# Substitutions in a minibinder against a nucleotidyltransferase domain

The target is a nucleotidyltransferase domain-containing protein from Actinomycetota.

Target sequence: MGSLPVTELRDLLTAHRAAVLDLLARRGAVNPRVFGSVARGDADTASDIDLLIELPGVRPGAELMAVLALAHELSELLGVKVDVVTNRLLRGGLSRAVQDDATPL

Starting binder sequence: MVNLEEHIEELREELEELGVSEERTEELIRAFEAFVNRQPSKFEDNEEAFEEFVRTTMYAAIEYAEDEVEEEKKKQ

Backbone model:
């Protein structure tokens, strides 16, 4: 599968919303938000879907494993590359503009 | 400059001290390397922030390995 236009990436998330939310919930993920180029509306055909999630009460090691598993599972579900991160993993590195771009899934 | 090789060496040493097998150590290192290498565009022009991300990820991997070793002991 090749890269999709930004409108199609957003539509892909909407079309699979229930399955995406189910995968996230099974791993205890809350407050999922899209950020990056898809959220800003300037994604191109090579863009990834970037998700920011929270895993409250989860130890750092378990958090990392959940993030890796979700990235794989969501990429398989949607047929495009999905990157998943948390505020713990991006602390000190997440710019204010990126955080302001994040929109609820 | 982010020195990923230096962090990989530190991760390997910590995993070996924990008693993680050589095979499992290389698996965890591959996962760590693959994960951090997916992210550089999010830290464009902010080398210091990317360094913090790499270090935070390394510490999470070490903690995971500690928990994994403890779980294996419970199965014995």
């Amino acid at each position: 599968m090749g890269s999709l236009p930004v409108t199609e990436l957003r539509d892909l998330l909407t079309a699979h919303r229930a399955a995406v939310l189910d995968l996230l919930a099974r791993r205890g993920a809350v407050n999922p938000r899209v950020f990056g180029s898809v959220a800003r509306g300037d994604a191109d055909t090579a863009s990834d879907i970037d998700l920011l999630i929270e895993l409250p009460g989860v130890r750092p090691g378990a958090e990392l494993m959940a993030v890796l598993a979700l990235a794989h599972e969501l990429s398989e579900l949607l047929g495009v590359k999905v990157d998943v991160v948390t505020n713990r993993l991006l602390r000190g590195g997440l710019s204010r503009a990126v955080q302001d771009d994040a929109t609820p899934l | 400059m982010v020195n990923l090789e230096e962090h990989i060496e530190e991760l390997r040493e910590e995993l070996e001290e924990l008693g993680v097998s050589e095979e499992r150590t290389e698996e965890l290192i591959r996962a760590f390397e693959a994960f951090v290498n997916r992210q550089p565009s999010k830290f464009e022009d902010n080398e210091e922030a990317f360094e913090e991300f790499v270090r935070t990820t390394m510490y999470a991997a070490i903690e995971y390995a500690e928990d994994e070793v403890e779980e294996e002991k419970k199965k014995q």

All structures here are predicted, and each outcome comes from comparing computed interfaces, with nothing measured.

## Design 1: F to I at position 53

Binder F53, in helix 3, rests against target L89. Does this spot need an aromatic ring?

Result: The calculation has no real preference, so the parent sequence stays. I53 touches target L90 and L94 instead, apparently trading one hydrophobic contact for another.

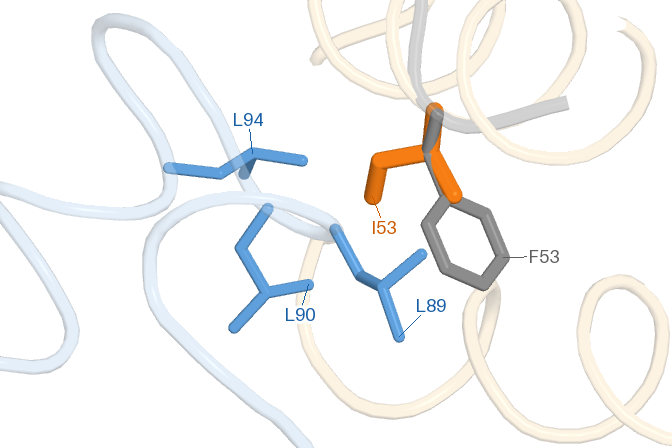
F to I at position 53 beside target L89, L90 and L94, with the old side chain gray, the new one orange and target residues blue. Here and below, any dashes link polar atoms that lie close in one sampled model; the discussion ignores those that don't recur across predictions.

## Design 2: F to W at position 53

What if a larger ring replaces binder F53 against target L89?

Result: The calculation strongly disfavors it. W53 hydrogen-bonds to the backbone of target L89, but the binder shifts and loses contacts with target K81, L89 and L90. Tryptophan is probably too bulky here.

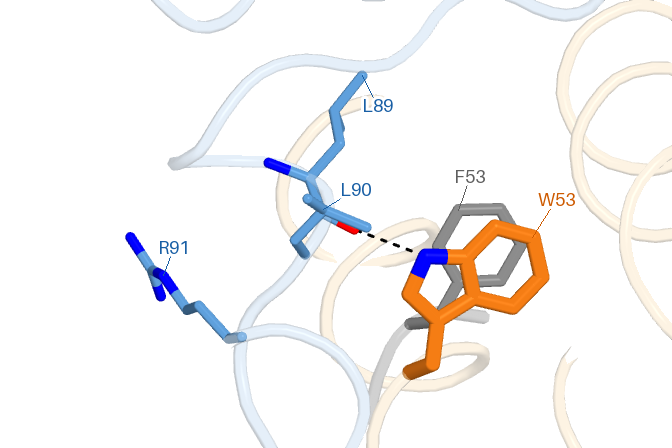
F to W at position 53, with target L89, L90 and R91.

## Design 3: A to F at position 60

Binder A60, in helix 3, touches target P60 and L64. Is there room for a ring?

Result: This substitution is favored, and the design becomes the parent sequence. F60 keeps both contacts and adds target E63, R88 and L89, likely filling space between two target helices that alanine leaves empty.

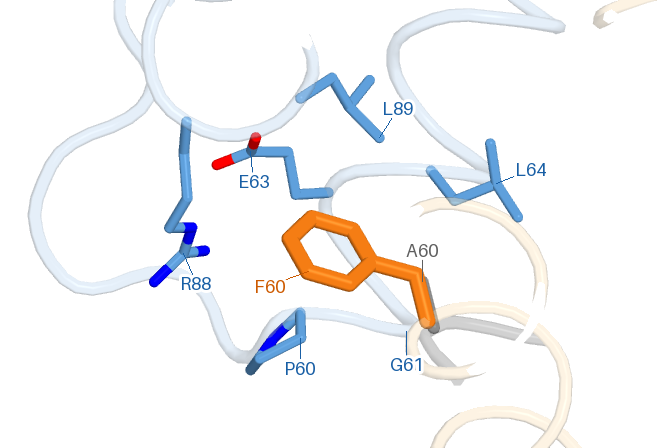
A to F at position 60, with target P60, E63, L64, R88 and L89.

## Design 4: E to D at position 63, Y to E at position 64

Binder E63 forms a salt bridge with target R59, touches P60 and hydrogen-bonds to the backbone of G61. Binder Y64 lies against target G61 and M65. How do two smaller, acidic replacements fare?

Result: The calculation favors the pair, and both enter the parent sequence. D63 keeps the old interactions and also packs against target G61, while E64 retains the tyrosine's partners. Acids may suit the exposed backbone NH groups at the start of this target helix, though neither substitution can take sole credit.

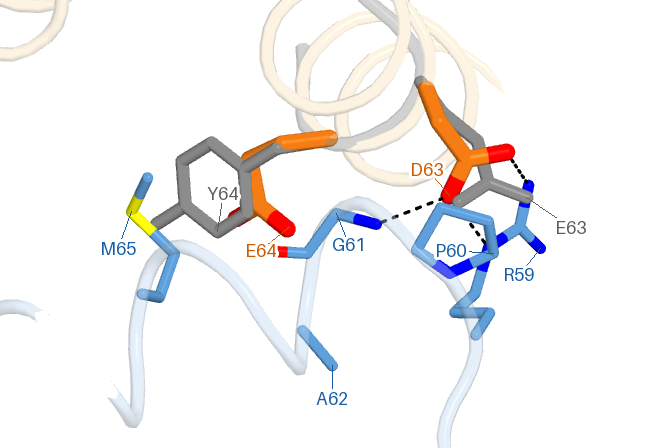
E to D at position 63 and Y to E at position 64, with target R59, P60, G61 and M65.

## Design 5: K to E at position 42, F to I at 43, D to E at 63, E to L at 64

In helix 2, binder K42 pairs with target D50 and D83, and F43 touches target L94. Binder D63 engages target R59 through G61, and E64 meets G61 and M65. What happens when all four change?

Result: The design is heavily disfavored. E42 abandons both aspartates, pairing with target R40 but approaching the like-charged D101. Binder E63 loses its contacts with target G61, while I43 and L64 keep their predecessors' partners. The charge reversal is a plausible cause, though not isolated here.

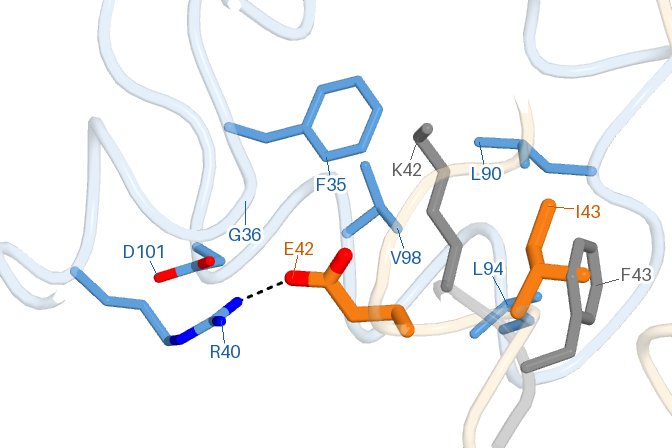
K to E at position 42 and F to I at position 43, with target F35, R40, L90, L94 and D101.

## Design 6: K to D at position 42

Besides its salt bridges to target D50 and D83, binder K42 leans on target F35 and L94. Can aspartate take its place?

Result: The calculation disfavors this by a wide margin. D42 only grazes target L94. A short acid is probably repelled by the two aspartates that attract lysine.

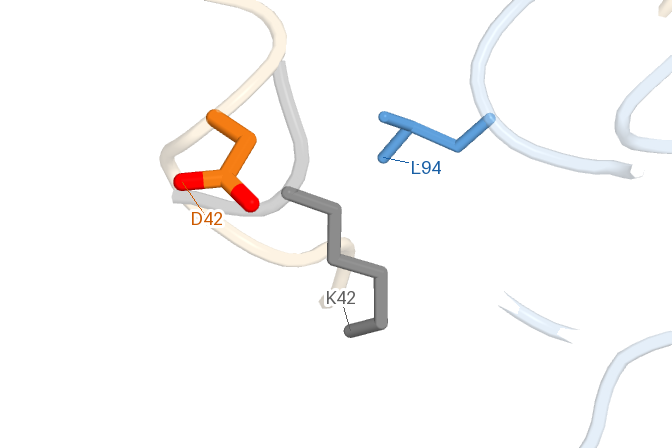
K to D at position 42 near target L94, with the old binder overlaid on the new pose.

## Design 7: F to V at position 53, D to E at 63, E to V at 64, D to S at 67

Binder F53 touches target L89 and L90, D63 and E64 cover target R59 through G61 and M65, and D67 pairs with R59. How does helix 3 take this remodelling?

Result: It is strongly disfavored, and the prediction cannot place the binder reliably. No contacts can be read, so the cause stays open.

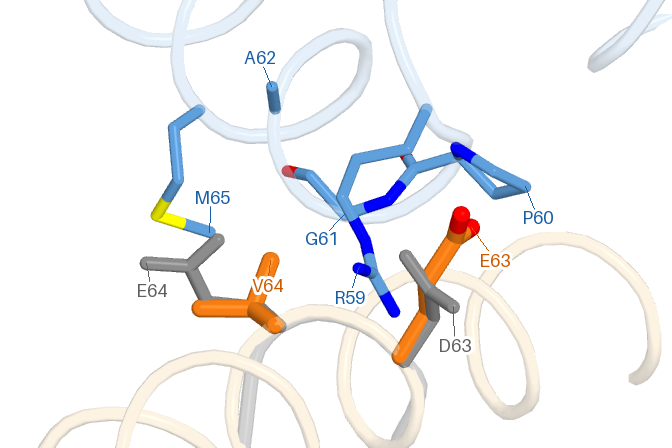
D to E at position 63 and E to V at position 64, overlaid on the earlier pose beside target R59, G61 and M65.

## Design 8: K to L at position 42, F to W at position 43

Binder K42 bridges target D50 and D83, and F43 touches target L94. Can hydrophobic packing stand in for charge?

Result: The calculation disfavors the exchange. L42 touches only target F35, while W43 reaches L90 and L94. The added packing seemingly cannot repay the lost salt bridges.

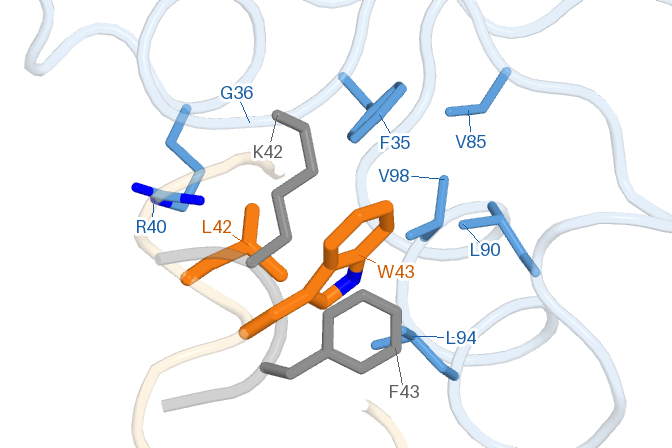
K to L at position 42 and F to W at position 43, with target F35, L90 and L94.

## Design 9: R to W at position 38, K to I at 42, F to M at 53, E to W at 64

Binder R38 and K42 both pair with target D83, and K42 also with D50. Binder F53 meets target L89 and L90, and E64 meets G61 and M65. What does a more hydrophobic face do?

Result: This design is sharply disfavored. W38 touches target A71 and K81 and keeps arginine's hydrogen bond to the V82 backbone, but neither it nor I42 can form salt bridges. M53 scarcely reaches target L89, and W64 finds no new partner. Leaving the target aspartates unpaired likely contributes.

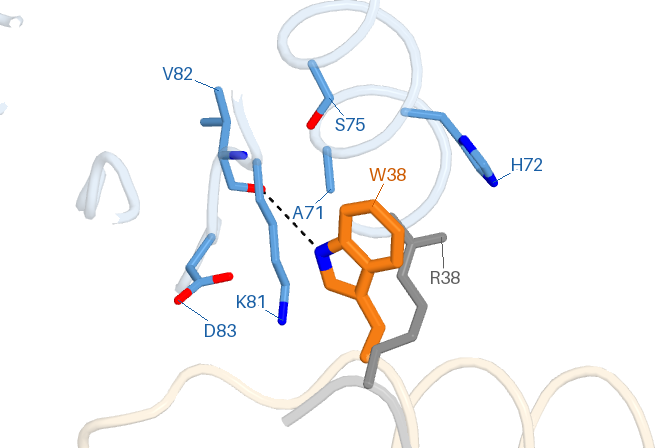
R to W at position 38 near target A71, K81, V82 and D83, with the old binder overlaid on the new pose.

## Design 10: F to A at position 53

Binder F53 lies against target L89 and L90. What if only a methyl group remains?

Result: The design is neither favored nor disfavored, and the parent sequence stands. A53 hardly reaches either leucine, but binder F35 picks up target L90. The ring at 53 appears dispensable.

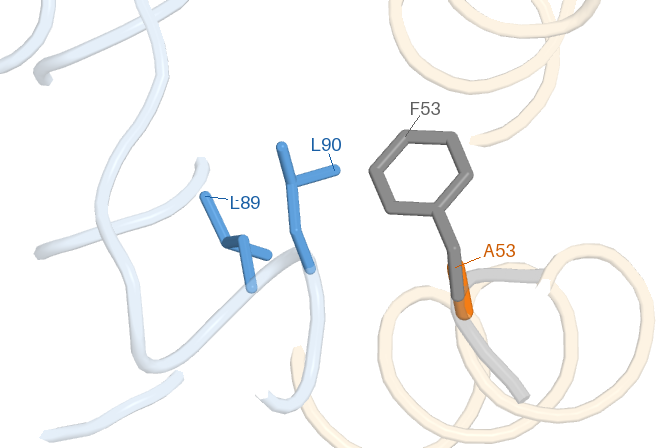
F to A at position 53, with target L89 and L90.

## Design 11: D to Q at position 67

Binder D67 forms a salt bridge with target R59. Does its charge matter?

Result: The calculation is essentially indifferent, so the substitution is not kept. Q67 hydrogen-bonds to target R59 and packs against it. A neutral partner may suffice because binder D63 already supplies a negative charge.

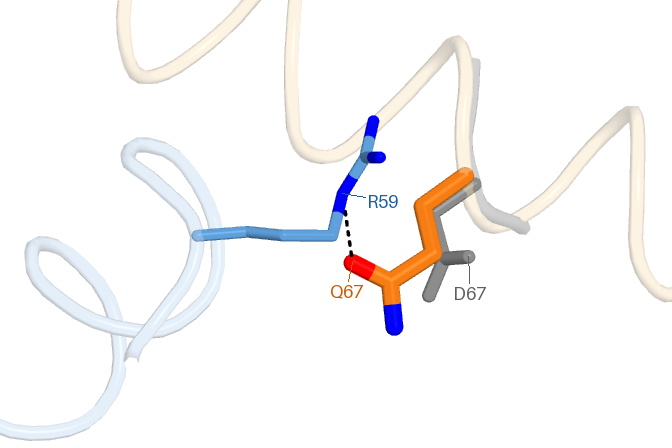
D to Q at position 67, with target R59.

## Design 12: F to S at position 35, D to V at position 63

Binder F35, in helix 2, sits among target L64, V67, L68 and L89, while D63 engages target R59 through G61. How do serine and valine compare?

Result: They are heavily disfavored by the calculation. S35 only brushes target L64 and L68, and V63 keeps just target P60. The emptied hydrophobic patch and the lost polar bonds could each be responsible.

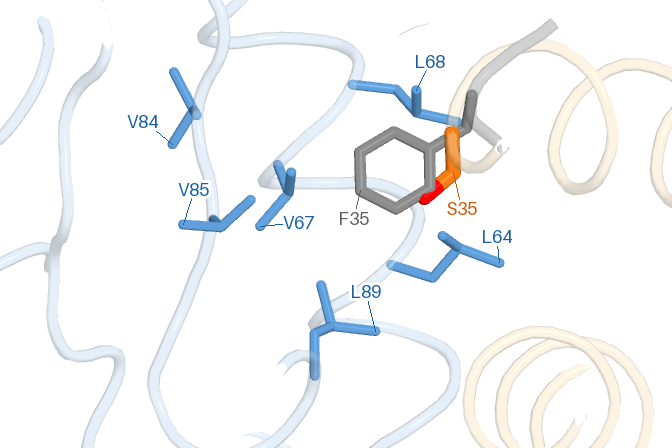
F to S at position 35, with target L64, V67, L68 and L89.

## Design 13: F to R at position 60

Binder F60 touches target P60, E63, L64, R88 and L89. What does arginine make of these mixed surroundings?

Result: The calculation strongly disfavors it and gives no trustworthy placement of the binder. Although target E63 is near, a positive charge probably fits poorly among leucines and beside target R88.

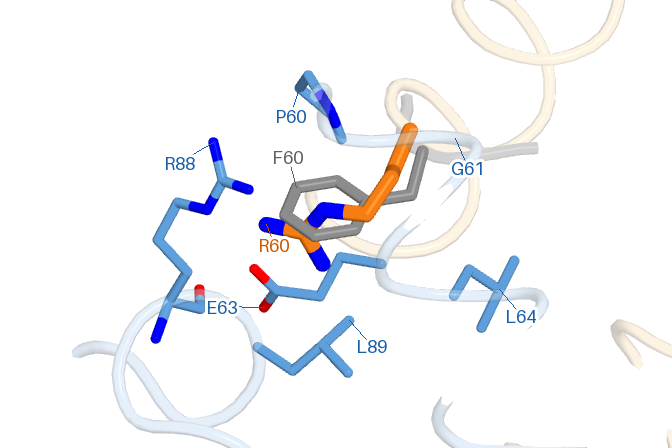
F to R at position 60, overlaid on the earlier pose beside target P60, E63, L64, R88 and L89.

## Design 14: D to G at position 45, F to V at 53, E to V at 64, D to S at 67

Binder D45 sits in a loop with no lasting target contact. Binder F53 meets target L89 and L90, E64 meets G61 and M65, and D67 pairs with R59. Are smaller side chains enough?

Result: The set is disfavored by a large margin. G45 and V53 make no steady contact, V64 loses target M65, and S67 barely reaches R59. Thinner contact along helix 3 may be the reason, but no single substitution can be blamed.

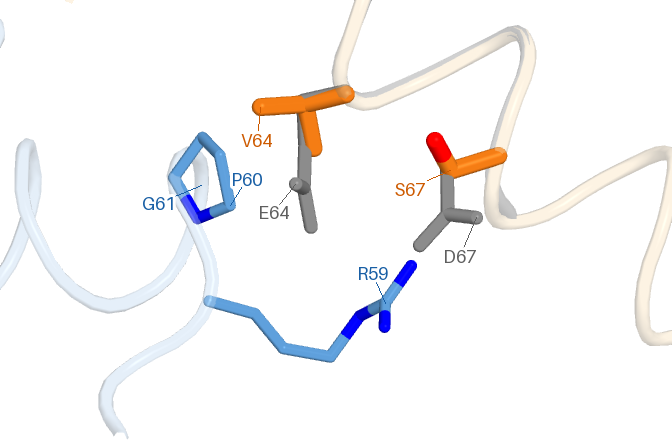
E to V at position 64 and D to S at position 67 near target R59, P60 and G61, with the old binder overlaid on the new pose.

## Design 15: F to K at position 35, R to K at 38, F to Y at 53, F to I at 60

Binder F35, F53 and F60 all touch target L89 and nearby hydrophobic residues, while R38 bonds to target V82 and D83. What follows from replacing them together?

Result: The calculation strongly disfavors the design, and its position on the target is uncertain. Lysine in the hydrophobic site at 35 is one suspect, though there are no dependable contacts to confirm it.

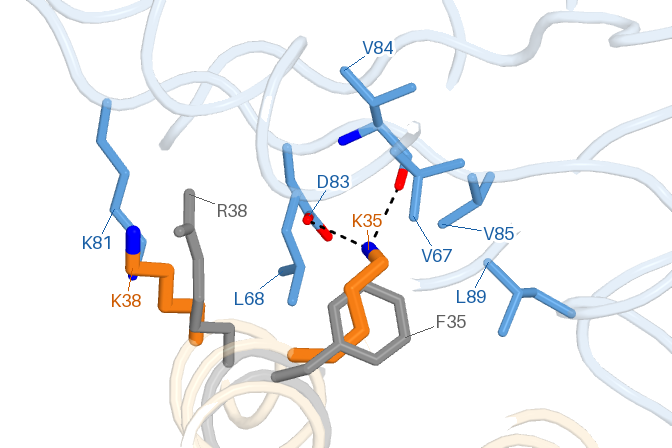
F to K at position 35 and R to K at position 38, with target V67, L68, D83 and L89.

## Design 16: D to E at position 63

Binder D63 pairs with target R59, packs against P60 and G61, and hydrogen-bonds to the G61 backbone. Does one extra methylene matter?

Result: Glutamate is disfavored. It keeps the salt bridge and target P60 but loses both interactions with G61. The shorter acid seems to fit this helix start better, which suggests it contributes to the gain in design 4.

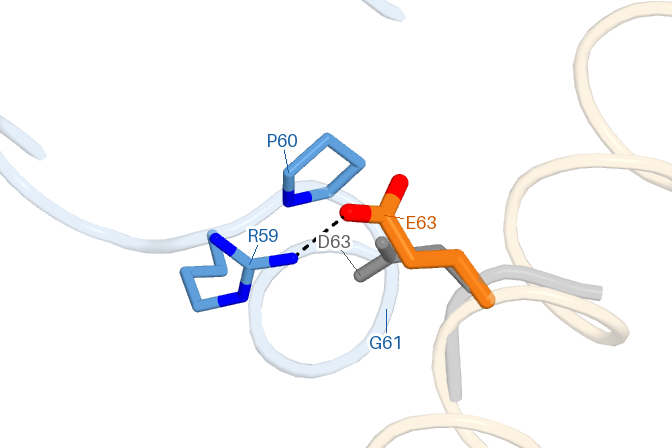
D to E at position 63, with target R59, P60 and G61.

## Design 17: P to R at position 40, K to R at 42, F to V at 53, D to S at 67

Binder P40 has no steady target contact, and K42 pairs with target D50 and D83. Binder F53 touches target L89 and L90, and D67 pairs with R59. Where does this combination land?

Result: It is favored by the calculation and becomes the parent sequence. R42 keeps both salt bridges, V53 touches target L90, S67 rests against R59, and binder R40 makes no steady contact. Binder Q39 gains a hydrogen bond to target D83, while R38 loses its salt bridge there and its proximity to the like-charged K81. This rearrangement may help, but the credit cannot be divided. V53 and S67 also appear in disfavored designs 7 and 14, so their context evidently matters.

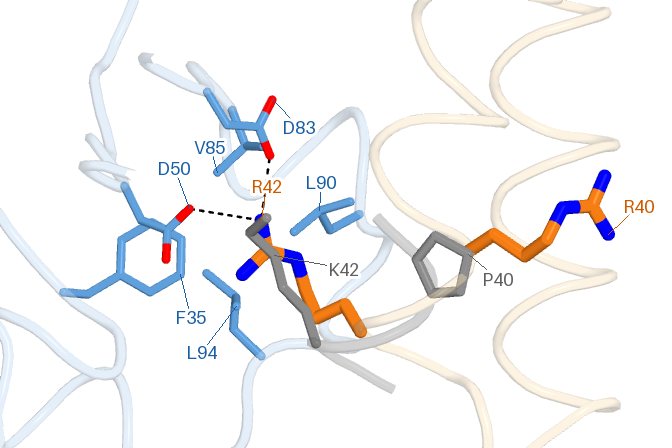
K to R at position 42 and P to R at position 40, with target F35, D50, D83 and L90.

## Design 18: A to W at position 31, T to M at position 57

Binder A31 touches target M65, and T57 touches target L64. What does more bulk do on either side of binder F35?

Result: The pair is strongly disfavored. W31 adds target L68 and M57 keeps L64, but binder F35 loses target L64 and V67. The larger side chains may crowd it out of its site.

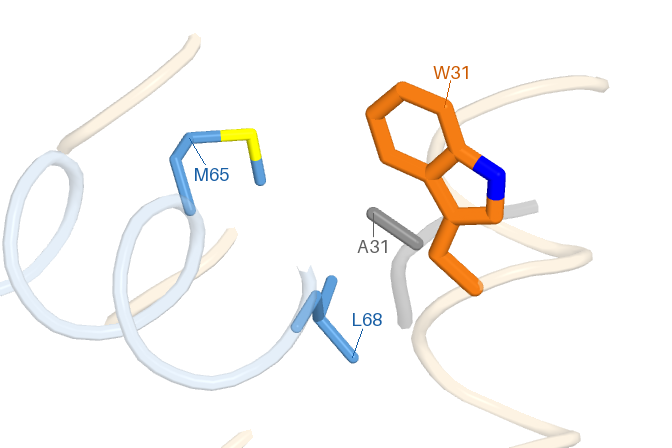
A to W at position 31, with target M65 and L68.

## The final design

Design 17 is the best overall, carrying forward the substitutions of designs 3 and 4 along with its own. The calculation strongly favors it over the starting binder and predicts its interface with confidence.

Final binder sequence: MVNLEEHIEELREELEELGVSEERTEELIRAFEAFVNRQRSRFEDNEEAFEEVVRTTMYFAIDEAESEVEEEKKKQ

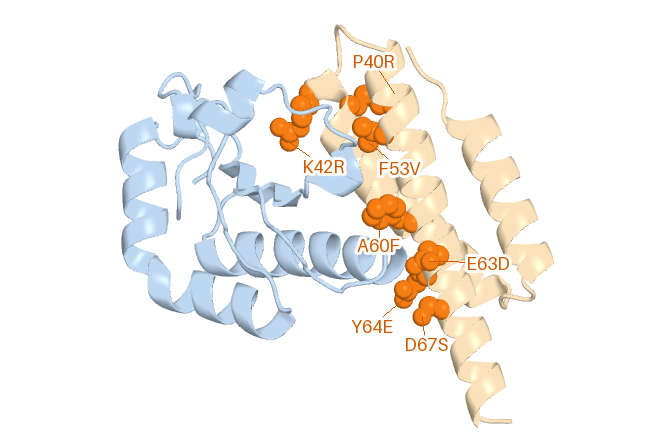
The final complex, with the target pale blue, the binder pale orange and side chains that differ from the start as orange spheres.

## What this target wants from a binder

The predictions favor phenylalanines at binder positions 35 and 60, covering the hydrophobic surface around target L64, V67, L68 and L89. They favor lysine or arginine at binder 42, facing target D50 and D83, and the best design supports this with hydrogen bonds from binder R38 and Q39. At binder 63 they prefer aspartate, which reaches both target R59 and the G61 backbone, and every favored design from its introduction onward has glutamate beside it at 64.

Binder 53 tolerates several small or medium hydrophobic residues, and 67 accepts a neutral polar one. The predictions argue against an acid at 42, arginine at 60 and tryptophan at 53. With less certainty, because these come only in combinations, they also discourage hydrophobic residues at 42, polar residues at 35 and added bulk at 31 and 57.